# Mutating a helical minibinder against neurofascin

The target was an Ig-like C2-type domain of human neurofascin, a cell adhesion protein of the nervous system.

Target sequence: PYWLDEPKNLILAPGEDGRLVCRANGNPKPTVQWMVNGEPLQSAPPNPNREVAGDTIIFRDTQISSRAVYQCNTSNEHGYLLANAFVS

Starting binder, 75 residues: MSERELIERYRRAAREALARDPSEERVFIALKRDFTKEVMALFPDASIAELERIFRGFDRMRLRTEEEHRRAQSH

The site spanned target strands bearing the hydrophobic I11, M35, V69, Y80, L82 and F86 and the polar Q71, N73, S75, N84 and S88, together with loop residues N9, N37 to P40 and R67. The binder met it with helices 2 and 3 and the loop between them. All structures and binding outcomes here are predictions, with no affinity measurements behind them.

Each mutant was made from the best binder so far, the working design, and compared with it. Mutations always refer to binder positions.

## E24T/T36V

E24T/T36V left predicted binding about the same and was not kept. Position 24 only grazed target Y80 either way. On helix 2, valine lost the hydroxyl with which T36 hydrogen-bonded to target Q71, but still packed against target N37 and Q71 and exchanged G38 for V69. New hydrophobic contact may have offset the lost bond.

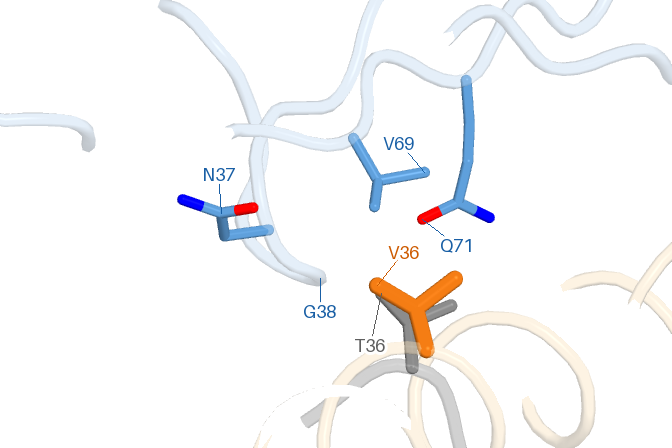
T36V beside target N37, G38, V69 and Q71, with the old side chain gray, the new one orange and target residues blue, as in all close-ups. In every panel, a dashed line is a polar contact in that particular model; the text goes by what most predictions agree on, which may be fewer bonds.

## F28L/D59V/R62E

F28L/D59V/R62E was predicted to bind worse and was dropped. Binder R62 had packed against target L82, while F28 and D59 made only glancing contacts. The mutant could not be placed reliably on the target, so the cause remained unclear.

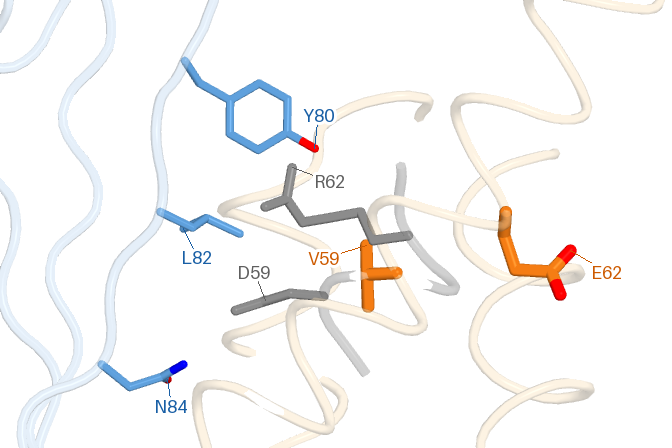
R62E and D59V, laid onto the earlier design's pose, with target Y80, L82 and N84.

## P44Q

P44Q was predicted to improve binding and became the working design. This loop position hydrogen-bonded to target R67 through its backbone both before and after. Elsewhere, binder R33 gained a salt bridge to target E39 and a hydrogen bond to the G38 backbone, and binder L51 reached R67, while some packing on target M35 and I11 disappeared. The benefit was probably indirect.

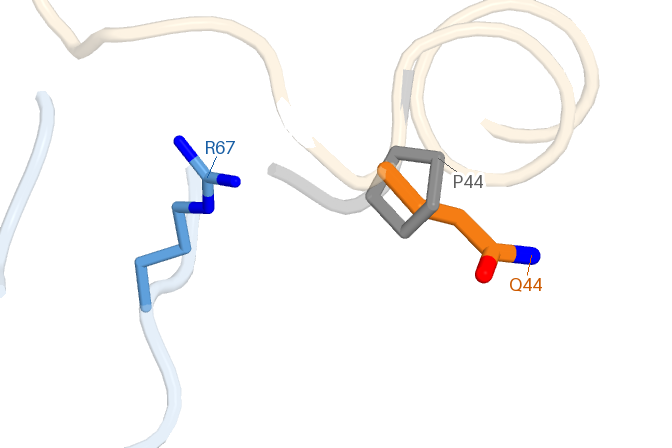
P44Q with target R67.

## R33F/L51W

Computed binding held roughly level with R33F/L51W, which was set aside. Binder F33 covered target M35, G38, E39 and P40 but could not make arginine's polar bonds, and binder K37 also lost its salt bridge to E39. On helix 3, W51 added target V69 to its contacts with R67 and F86. Extra packing may have balanced the polar losses.

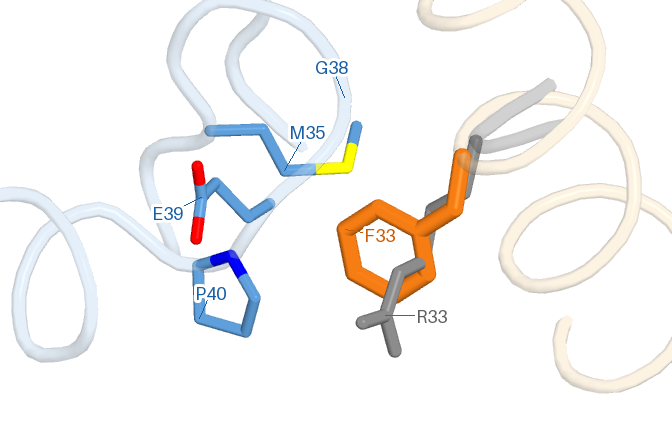
R33F with target M35, G38, E39 and P40.

## F28R/T36I/K37R

F28R/T36I/K37R scored far below the working design in predicted binding and was discarded. Binder T36 had hydrogen-bonded to target Q71, and K37 had paired with target E39. Larger side chains might have crowded this region, but without a dependable model of the complex, no single mutation could be blamed.

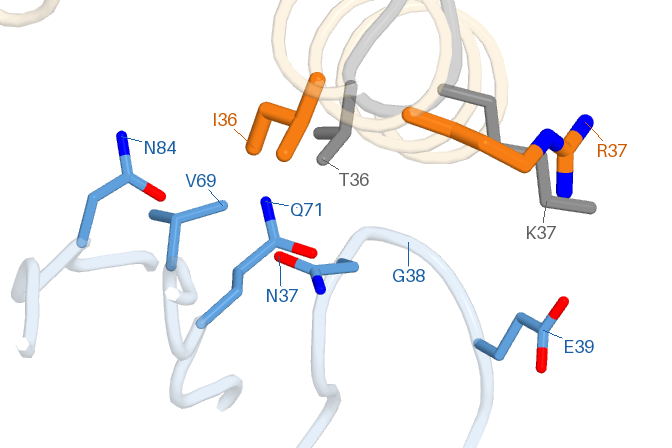
T36I and K37R with target N37, G38, E39, V69, Q71 and N84.

## R33M/F43H

Computed binding went up with R33M/F43H, and both mutations were carried forward. Methionine retained arginine's packing on target M35, G38 and P40 without its polar bonds, suggesting that this patch did not need a charged partner. In the binder loop, H43 made a backbone hydrogen bond to target R67, which F43 had only brushed. Binder I29 also gained contact with target M35.

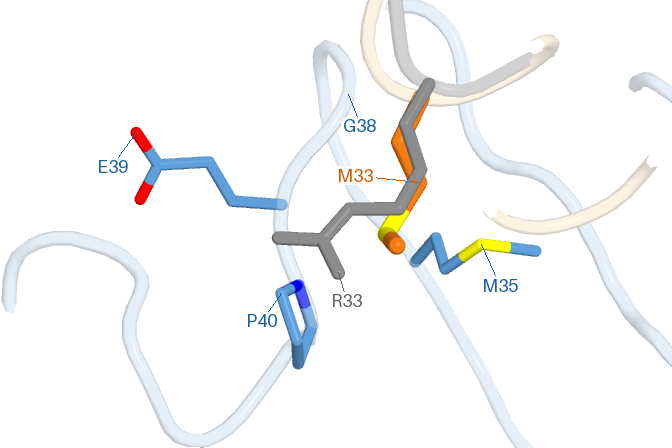
R33M with target M35, G38, E39 and P40.

## F55H

F55H was predicted to impair binding, so phenylalanine stayed. On helix 3, F55 had packed against target N84 and F86; histidine kept F86 but exchanged N84 for V69. Its smaller, more polar ring was probably a poorer match for this largely hydrophobic surface.

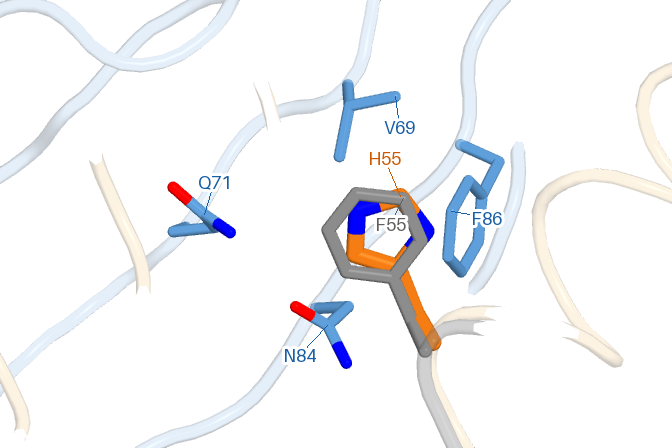
F55H with target V69, Q71, N84 and F86.

## D59E/E66K

D59E/E66K was predicted to diminish binding and was rejected. Binder D59 had hydrogen-bonded to target N84, while E66 had both bonded to and packed against target Y80. Neither replacement held a steady contact. A carboxylate suits a tyrosine hydroxyl, making E66 a plausible source of the loss, though either change could have mattered.

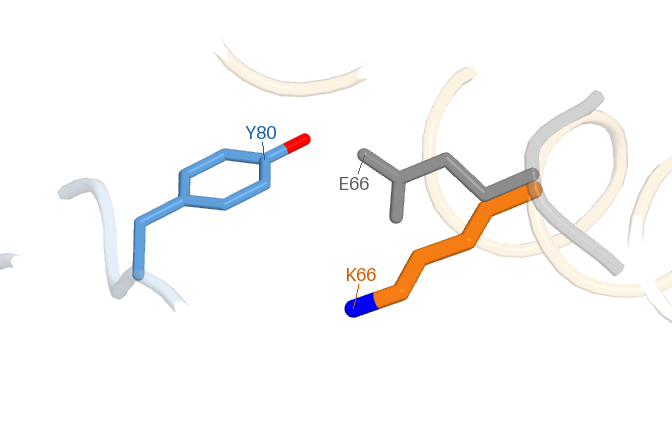
E66K with target Y80.

## I48V/D59I

Computed binding fell sharply with I48V/D59I, which was abandoned. Binder I48, early in helix 3, had rested on target F86 and S88. Valine offered less surface for packing, and isoleucine at 59 could not reproduce the side-chain bond to target N84. These explanations stayed tentative because the mutant's placement was uncertain.

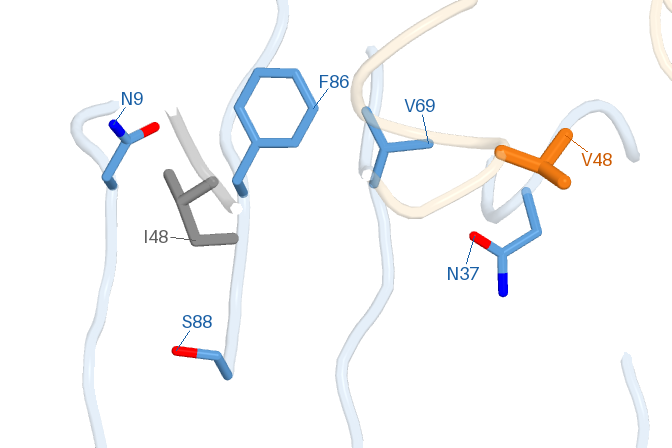
I48V, laid onto the earlier design's pose, with target N9, N37, V69, F86 and S88.

## M33Q/H43N

M33Q/H43N made little difference to predicted binding and was not adopted. Binder Q33 still packed on target M35 and G38, though not P40, and N43 preserved the backbone bond to target R67. Both positions seemed tolerant of side-chain changes.

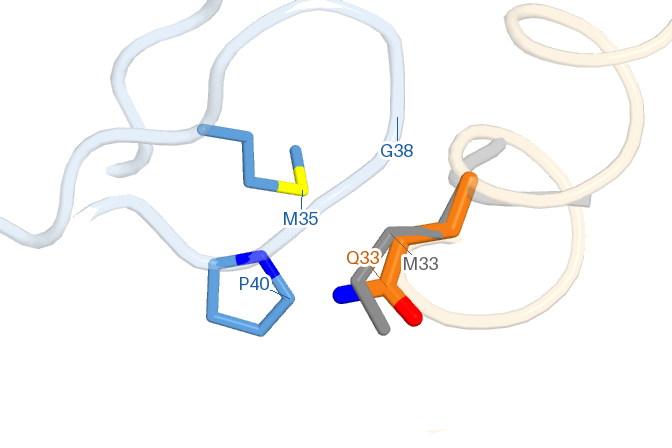
M33Q with target M35, G38 and P40.

## I48H/E66L

I48H/E66L was predicted to bind worse, leaving the working design in place. Binder H48 added packing on target V87 and a hydrogen bond to S88. L66, however, lost the bond to target Y80 and hardly reached its ring. Binder D59 and R62 also let go of target N84 and L82, respectively, and these losses may have outweighed the gains.

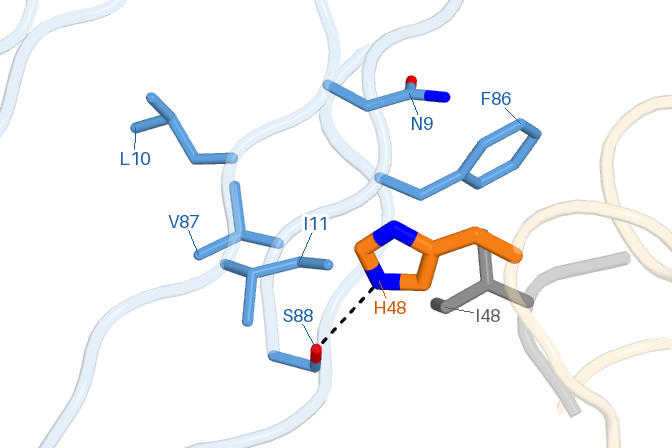
I48H with target N9, L10, I11, F86, V87 and S88.

## E25D/F55W/R62T

Computed binding went down steeply with E25D/F55W/R62T, and none of the three was kept. On helix 2, the shorter D25 lost glutamate's hydrogen bonds to target N73 and S75. Binder W55 lost target F86, while T62 gave up arginine's bond to target Y80 and packing on L82. The damage could have come from any of these positions.

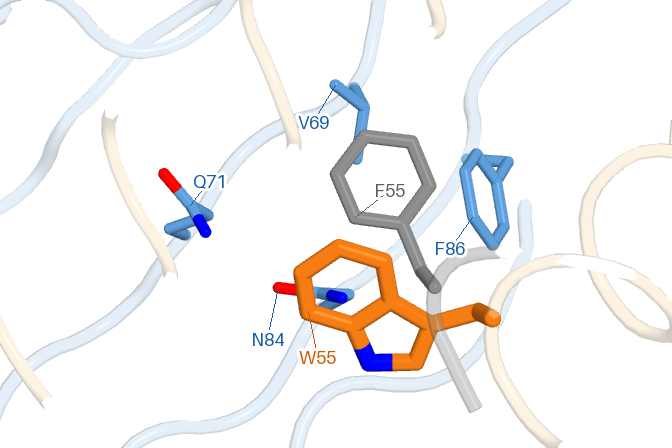
F55W with target V69, Q71, N84 and F86.

## I48K/E66L

I48K/E66L was predicted to bind much worse and was discarded. Binder K48 kept target F86 but lost S88, and L66 again failed to bond to target Y80. Since I48H/E66L shared the leucine and lost less, lysine appeared less suitable than histidine here, perhaps because it put a charge beside F86 without bonding to S88.

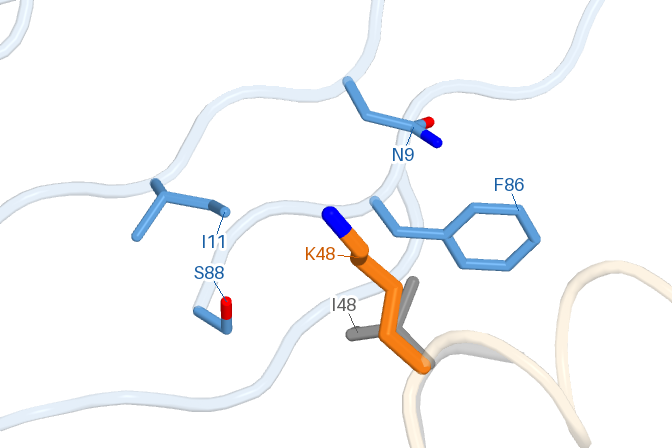
I48K with target N9, I11, F86 and S88.

## I29V/K32L

I29V/K32L was predicted to boost binding and became the working design. On helix 2, V29 maintained isoleucine's contacts with target M35, N73 and L82. Binder L32 packed on target Q71 and L82 as lysine had, plausibly sparing the cost of partly burying a charge. The hydrogen bonds from binder K32 and D59 to target N84 both vanished, so neither appeared essential.

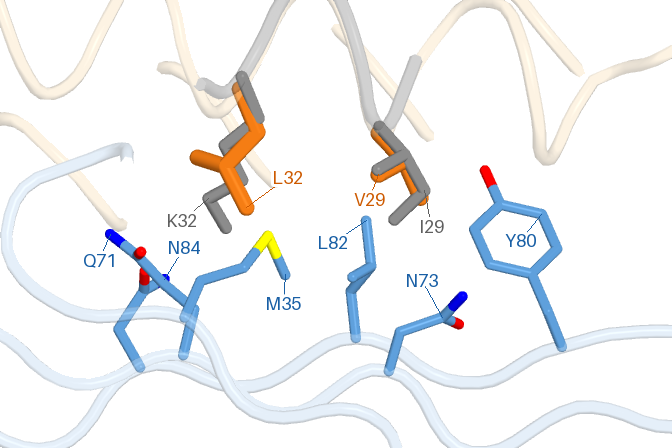
I29V and K32L with target M35, Q71, N73, Y80, L82 and N84.

## I7V/M40L/A41R/Q44P

I7V/M40L/A41R/Q44P scored above the working design in predicted binding, and all four mutations were retained. Binder L40 added target N37 to methionine's contact with V69, and binder T36 and F55 also settled against V69. Positions 7 and 41 had no lasting target contact, and the restored P44 kept the backbone bond to target R67. Better packing around V69 was a plausible, though unisolated, cause.

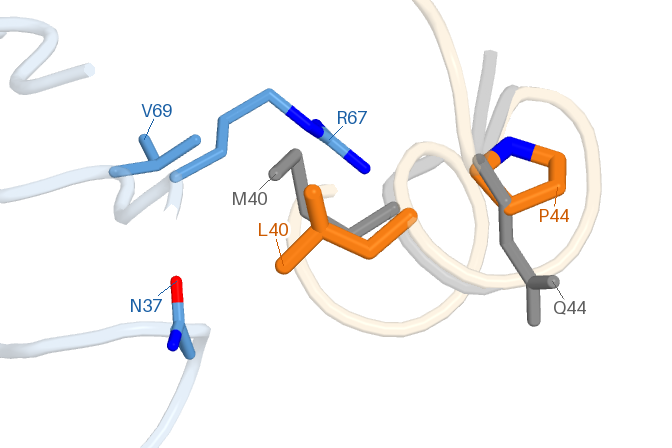
M40L and Q44P with target N37, R67 and V69.

## E25W

Computed binding went down with E25W, so glutamate remained. Tryptophan packed on target N73, S75 and Y80 and still hydrogen-bonded to N73, but lost the bond to S75. This polar patch apparently favored a carboxylate that reached both partners over a broad ring.

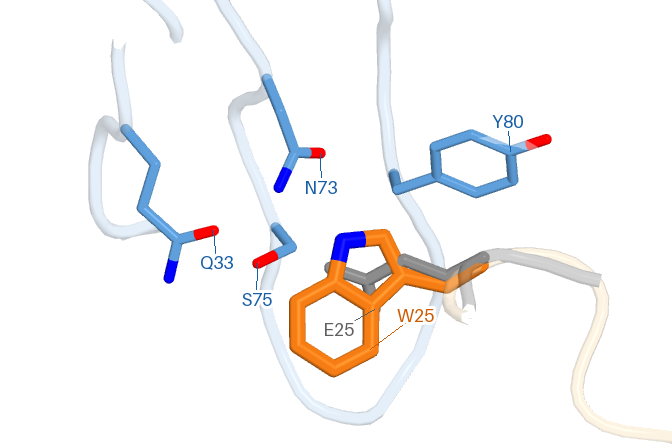
E25W with target Q33, N73, S75 and Y80.

## E25D/E52M

E25D/E52M was predicted to impair binding severely and was dropped. Binder D25 bonded to target N73 but missed S75, as every replacement at this position had. On helix 3, M52 packed on target N9, N84 and F86 but lacked glutamate's hydrogen bond to N9. Both polar losses may have contributed, along with reduced packing by binder V29, L32 and I48.

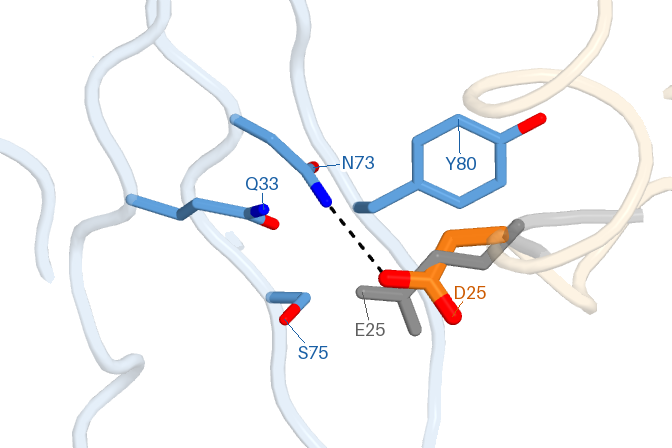
E25D with target Q33, N73, S75 and Y80.

## F28M/H43F/H75Q

F28M/H43F/H75Q was predicted to bind better and was carried forward. Before and after, binder positions 28 and 43 only skimmed target Y80 and R67, respectively, and position 75 made no steady contact. The contacts did not explain the gain.

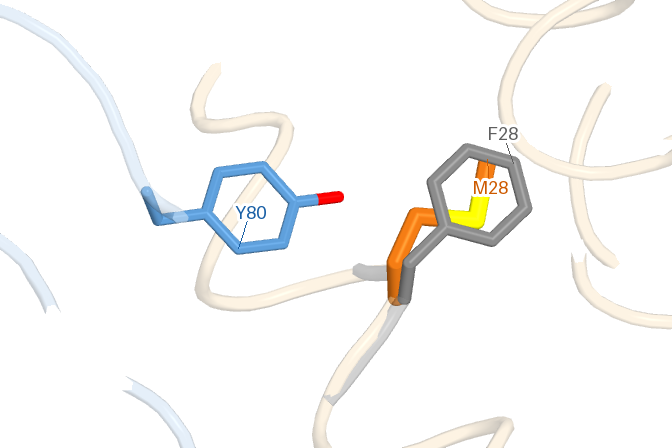
F28M with target Y80.

## L32N/I48W

L32N/I48W was predicted to diminish binding greatly and was rejected. The polar N32 kept target L82 but lost Q71. Binder W48 extended beyond target I11 and F86 to V87 and S88, yet binder E52 lost its hold on N9 and F86, and V29 lost L82. The bulky ring may have displaced helix 3, although the asparagine could also have been responsible.

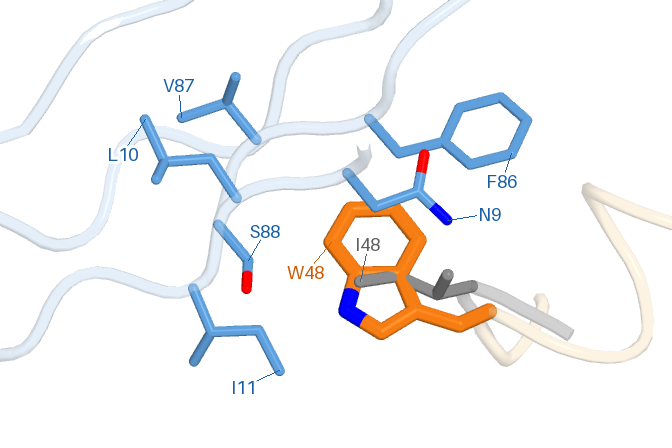
I48W with target N9, L10, I11, F86, V87 and S88.

## The final design

The best design overall emerged from F28M/H43F/H75Q and differed from the start by I7V/F28M/I29V/K32L/R33M/M40L/A41R/H75Q. It was predicted to bind far better than the starting binder, with a confidently modelled interface.

Final sequence: MSERELVERYRRAAREALARDPSEERVMVALLMDFTKEVLRLFPDASIAELERIFRGFDRMRLRTEEEHRRAQSQ

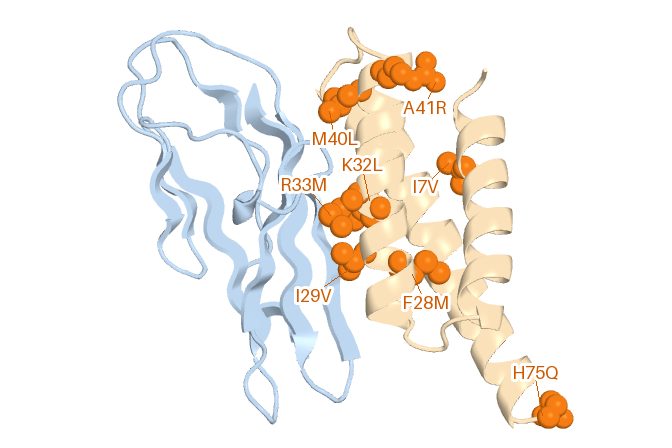
The final complex, with the target pale blue, the binder pale orange and side chains that differ from the start as orange spheres.

## What this target wants from a binder

The predictions favored moderately sized hydrophobic side chains along binder helix 2: V29 and L32 over target L82, M33 near target M35 and P40, and L40 against target V69. On helix 3, binder I48, L51 and F55 clustered around target F86. Histidine at 55 lowered computed binding on its own, and every mutant replacing I48 also fared worse, though always with a second change.

Around that core, the predictions favored retaining polar partners. The best supported was binder E25, long enough to bond to both target N73 and S75. Binder E52 with target N9, and binder R62 and E66 with target Y80, were changed only in combinations, all unfavorable. Binder T36 and K37 paired with target Q71 and E39, though these bonds seemed more negotiable, and the binder loop held target R67 through its backbone, accepting varied side chains.

The predictions argued against shortening or enlarging binder E25, putting polar, charged or oversized replacements at 48 and 55, and removing the hydrogen bonds to target Y80. Extra packing alone was no guide to better computed binding, especially when it came at the cost of an existing hydrogen bond at the rim.